Student: The target is a DUF7668 domain-containing protein from Bacillota: MTEKEAVEIAKPIVKQVVDALSKRRYQDICHYAKLYQISQQTLQETIEEYLTLNGLPYIDAFDVPCDLSSNDDYQQLDCVVYNDGSGFTLDYALTTDSNFNDLTLQMEFIWTEEDIIEARILDVHVL

The starting minibinder is: DMKERVYGGLNRLFADKGVLDPELATALRQFHQYVDEMSEGEARRELNKLKEMAKRKGYDVPDKVIDLAVATLKRGDKEALEELMALIRRLMQ

Structure prediction before any mutation:
Amino acid sequence: MTEKEAVEIAKPIVKQVVDALSKRRYQDICHYAKLYQISQQTLQETIEEYLTLNGLPYIDAFDVPCDLSSNDDYQQLDCVVYNDGSGFTLDYALTTDSNFNDLTLQMEFIWTEEDIIEARILDVHVL
Amino acid sequence: DMKERVYGGLNRLFADKGVLDPELATALRQFHQYVDEMSEGEARRELNKLKEMAKRKGYDVPDKVIDLAVATLKRGDKEALEELMALIRRLMQ
């Protein structure tokens, strides 16, 4: 599968996850993706601690434009397809007021059956 | 930013060379997560483990990639970062 095809499969799920984060509805995330090696509590604490320490009021909802016009090597949504066909990774750079805020949502998408994909939240990585 | 650029560069290099799978991707992510806590010697050893894993999967990462990554990540060498990114781009041609 191509990166474009993978992104189109992933976007609806990423949107639901990011929108939940933007509204601080951490309990809703498990409806859209499986927390993998991270607990809901740890995810929430990481995000809330970061926002508080940096004086940031919220995370933007999905598909808020990012001001990166001068950097060709960086994309808000970065997708890499596994060579063994098992799935792909997707990193989504989170923003506040359309500016990157040093948080990156790291996700993995794994085919469990022919037409069934399992979305996994791996981490919210702080730079 | 230097850590993110090294991580992204290696992830894409592995994908370009046909060796990226969940095992290698997870190992790279774990390295990226803990690298600030490592000594320079520890970071070099972990990068060499990633190199050996990639080699078993079909791509022998040049030692210069490892050397530049260590210089970038543990010494904050901005020239090494730019050399690393240029080398990765060249390797992906």

All structures here are predicted, and every verdict on binding is computed from them rather than measured.

Claim: the R12E variant binds better than the starting design. Agree or disagree?

Tutor: Disagree; it is predicted to bind far worse. Arg12, in the binder's first helix, forms a salt bridge with target Asp78. With glutamate there, no reliable binding arrangement emerges, plausibly because two negative charges now face each other.

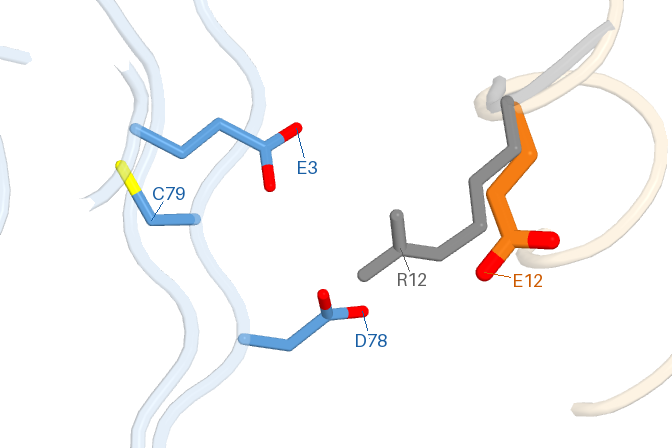
R12E laid onto the earlier pose, with the old side chain gray, the new one orange, and target Glu3, Asp78 and Cys79 blue. Throughout, dashed lines are the polar contacts of just the one model drawn; the description keeps to bonds found in a majority of the models.

Student: Can I order R12L with R29K without losing binding?

Tutor: No, predicted binding drops sharply, and the binder's placement becomes uncertain. Leucine cannot keep the bridge to target Asp78, and Arg29, in the binder's second helix, normally rests against target Leu122. Losing Arg12 is a likely cause, but the two substitutions are not separated.

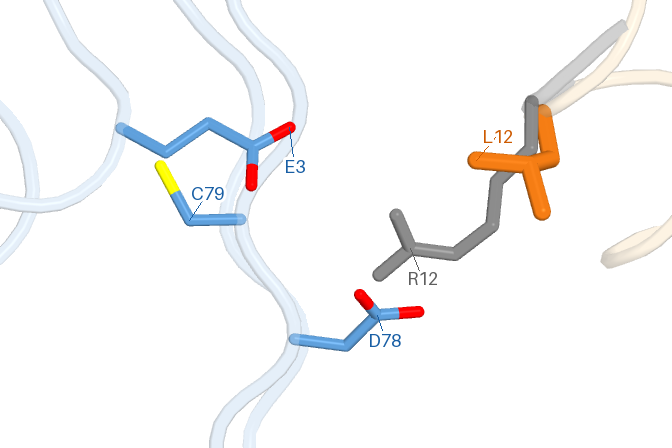
R12L laid onto the earlier pose, with target Glu3, Asp78 and Cys79.

Student: Is G18Q a gain or a loss?

Tutor: A predicted loss. Binder Gly18 sits in a loop and only grazes target Asn83, yet the glutamine variant has no dependable pose. The loop may need a backbone shape that glycine adopts more easily.

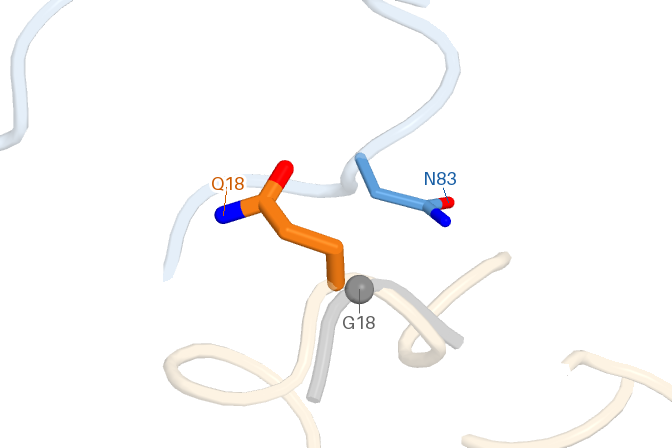
G18Q beside target Asn83.

Student: Claim: E4K beats the incumbent, still the starting design. Agree?

Tutor: Agree; predicted binding is far better, and E4K is carried forward. In the first helix, binder Glu4 hydrogen-bonds to target His125 and lies against Leu127. Lysine keeps only the Leu127 contact, and binder His32 also leaves His125. These contacts do not explain the gain; a positive charge probably suits this acidic target surface better.

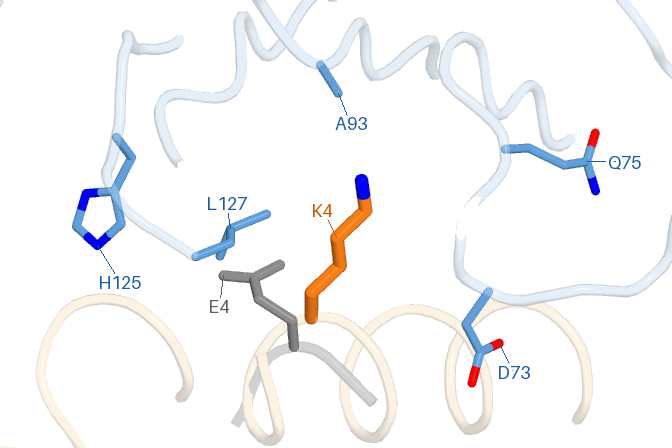
E4K with target Asp73, Gln75, Ala93, His125 and Leu127.

Student: Can I safely add G18N and M85K?

Tutor: No, binding is expected to drop. Binder Lys85, in the fifth helix, forms a salt bridge with target Asp73, which methionine only skims, and binder Arg29 pairs with target Glu108. Binder Asn18 gains a backbone hydrogen bond to target Asn83, but binder Ala15, Val19 and Leu20 lose such bonds. A disturbed loop would fit G18Q too, though neither substitution is isolated here.

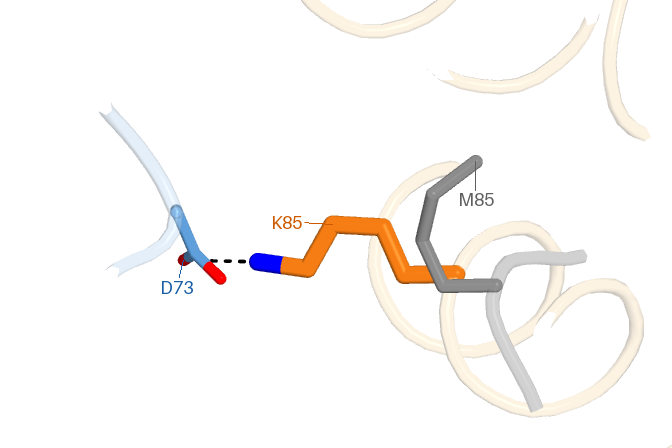
M85K beside target Asp73.

Student: Does D1S help or hurt?

Tutor: It helps in the prediction and joins the incumbent. At the binder's amino terminus, Asp1 hydrogen-bonds to target Tyr74, whereas serine bonds to the backbone of target Leu127. Shedding another negative charge may also contribute.

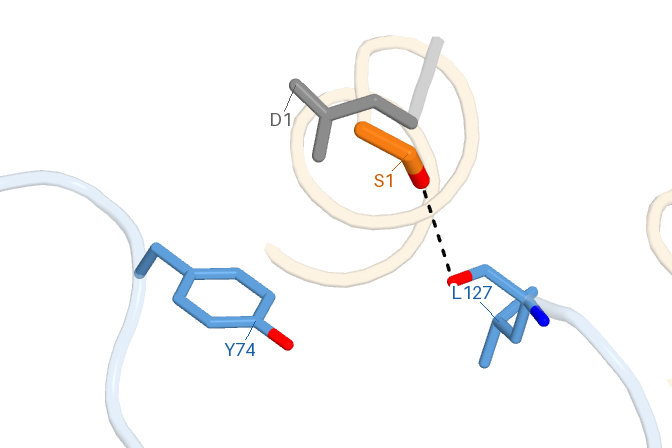
D1S with target Tyr74 and Leu127.

Student: Claim: Q33R binds better than the incumbent. Agree or disagree?

Tutor: Agree; modelled binding improves, so Q33R is kept. In the second helix, binder Gln33 hydrogen-bonds to target Asp123. Arginine turns that into a salt bridge and also lies against target His125, so both its charge and its length seem useful.

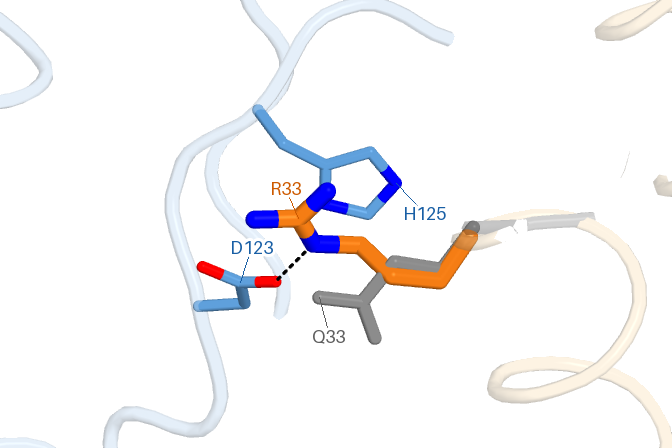
Q33R with target Asp123 and His125.

Student: Can I order T26Q without worrying about binding?

Tutor: Yes, predicted binding holds steady, and the incumbent stays. Binder Thr26, in the second helix, has no lasting target contact, and glutamine just reaches target Gln37. Binder Tyr7 gains a hydrogen bond to target Asp91, and binder Arg29 a salt bridge to target Glu108, without evident benefit.

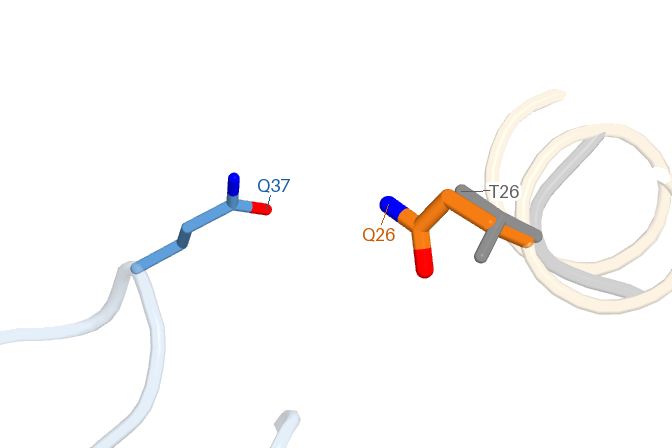
T26Q near target Gln37.

Student: Is R5N a gain or a loss?

Tutor: Neither, by the prediction, so it is not kept. Binder Arg5, in the first helix, leans on target Asp73 and forms a salt bridge with it; asparagine gives up both. Meanwhile binder Arg29 trades contact with target Gln106 for a bridge to Glu108, which might compensate.

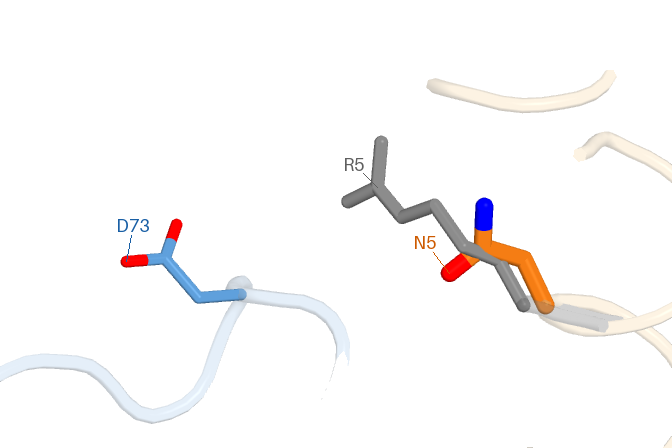
R5N near target Asp73.

Student: Claim: G8L improves on the incumbent. Agree?

Tutor: Disagree; computed binding is about equal, and the incumbent stands. Binder Gly8, in the first helix, makes no consistent target contact. Leucine reaches target Asp78, but that alone appears to add little.

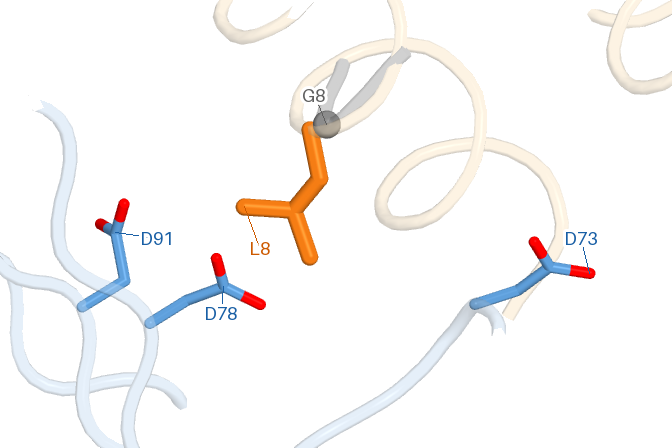
G8L with target Asp73, Asp78 and Asp91.

Student: Can I make I66V without losing binding?

Tutor: Yes, binding is expected to stay level. Neither isoleucine nor the smaller valine engages the target from this spot in the binder's fourth helix, and the incumbent is unchanged.

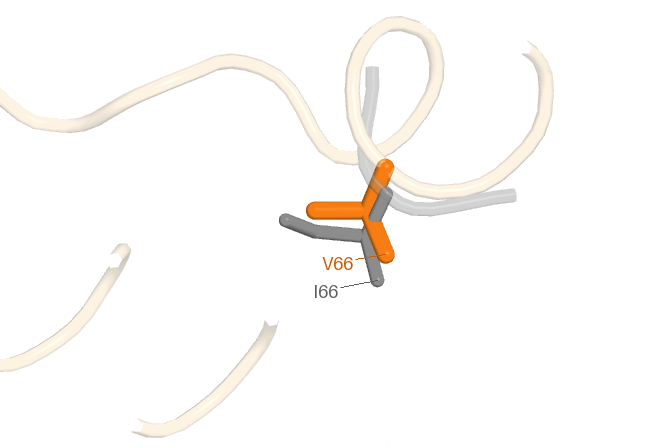
I66V, with no target residue close enough to draw.

Student: How about N11A with T26Q, gain or loss?

Tutor: A predicted wash, so the pair is set aside. In the first helix, binder Asn11 brushes target Val80 and Thr89, while alanine brushes only Val80. Binder Gln26 again just reaches target Gln37, and binder Arg29 exchanges target Gln106 for Glu108.

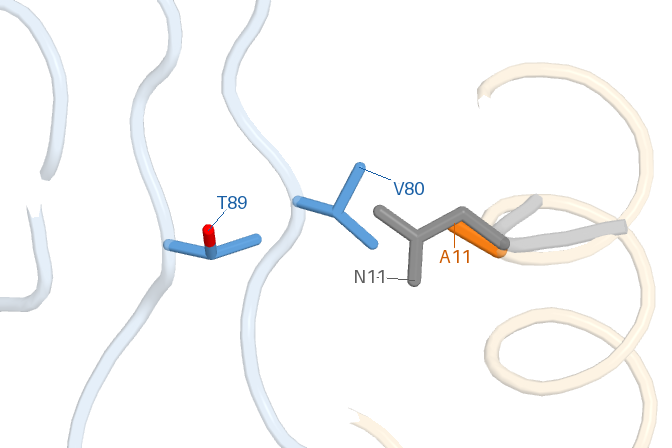
N11A with target Val80 and Thr89.

Student: Claim: F14Y makes a better binder. Agree or disagree?

Tutor: Disagree; it is modelled as about equal and is not adopted. Either ring at this position in the binder's first helix has only glancing contact with target Asn83, so the added hydroxyl seems to have little to do.

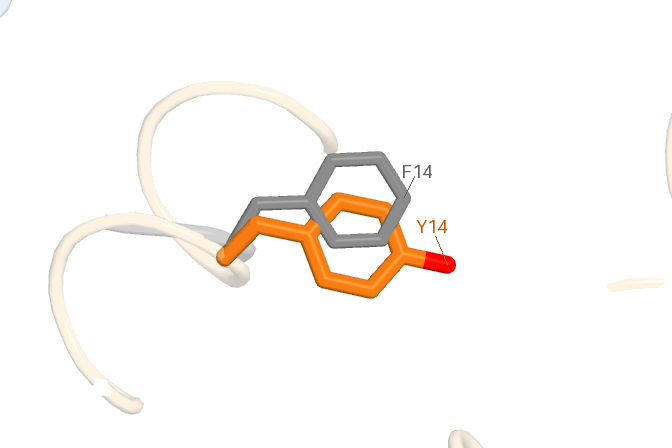
F14Y, with no target residue close enough to draw.

Student: Is R5M safe to order?

Tutor: Yes, predicted binding holds, though the incumbent remains. Methionine loses the salt bridge and scarcely meets target Asp73, while binder Arg29 again shifts from target Gln106 to Glu108. As with asparagine, the charge at binder position 5 looks dispensable.

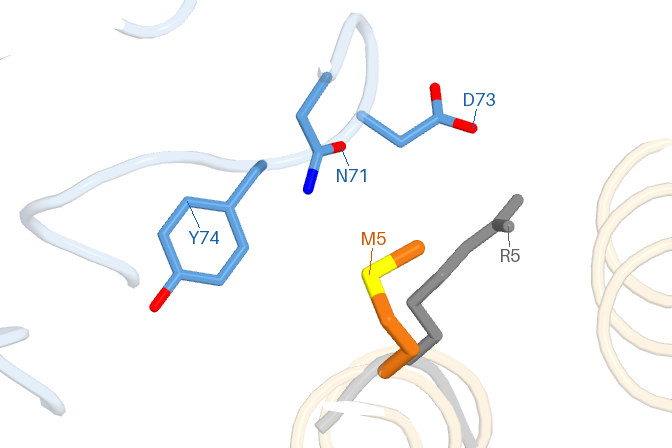
R5M with target Asn71, Asp73 and Tyr74.

Student: Are G8L and N11A together a gain or a loss?

Tutor: A predicted gain, and both enter the incumbent. Where glycine offers no contact, binder Leu8 now sits against target Tyr74 and Asp78, and binder Ala11 settles onto target Val80, which asparagine only brushes. Binder Ser1 and Arg5 also engage Tyr74, binder Tyr7 rests on target Asp91, and binder Asp21 eases off target Asp84.

Neither G8L alone nor N11A alongside T26Q helps, so the two appear to cooperate. Perhaps the smaller side chain at 11 lets the helix seat itself where leucine fits better.

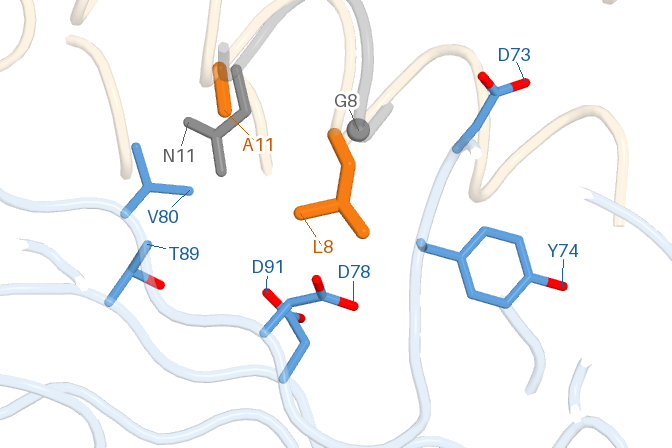
G8L and N11A with target Asp73, Tyr74, Asp78, Val80, Thr89 and Asp91.

Student: Claim: R5V outdoes this incumbent. Agree?

Tutor: Disagree; predicted binding is about equal, so binder Arg5 stays. Valine retains contact with target Asp73 and Tyr74 but loses Asn71 and the salt bridge. Binder Met85 and Arg89 also let go of Asp73, suggesting that pairing with this aspartate matters little.

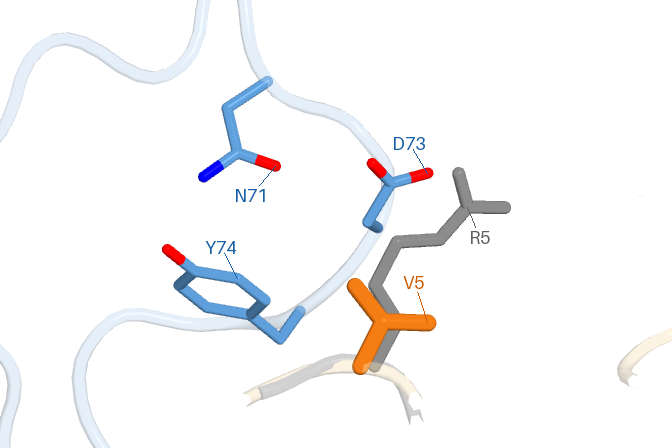
R5V with target Asn71, Asp73 and Tyr74.

Student: Which design is best overall?

Tutor: The one carrying D1S, E4K, G8L, N11A and Q33R. It has a confidently modelled interface and is predicted to bind far better than the start: SMKKRVYLGLARLFADKGVLDPELATALRQFHRYVDEMSEGEARRELNKLKEMAKRKGYDVPDKVIDLAVATLKRGDKEALEELMALIRRLMQ

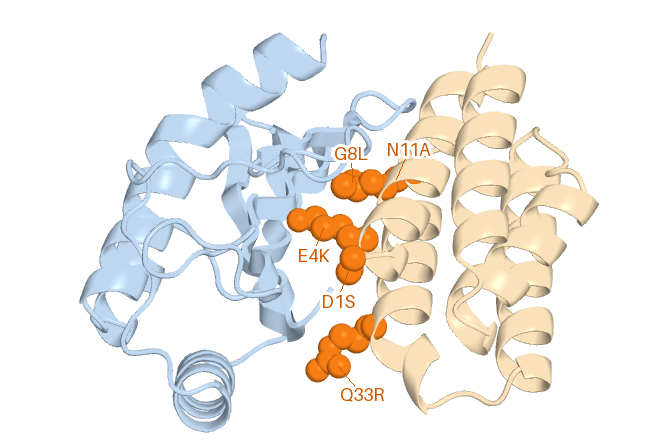
The final complex, with the target pale blue, the binder pale orange, and side chains that differ from the start as orange spheres.

Student: What does this target want from a binder?

Tutor: The predictions favor positive charge at particular binder positions: Lys4 by target Tyr74 and Leu127, Arg12 bridging target Glu3 and Asp78, and Arg33 against target Asp123 and His125. They also favor a small, neutral Ser1, and bulky Leu8 paired with small Ala11 over target Tyr74, Asp78 and Val80.

In the modelled complex, the backbone of binder Ala15, Val19 and Leu20 holds target Asn83, while binder Leu20, Pro22 and Ala25 cover target Tyr82. Keeping binder Gly18 appears to protect that arrangement.

The predictions disfavor acidic side chains at binder positions 1, 4 and 12, and any tested replacement of Arg12 or Gly18. Positions 5, 14, 26 and 66 tolerate the substitutions tried, and an extra salt bridge does not by itself promise better predicted binding.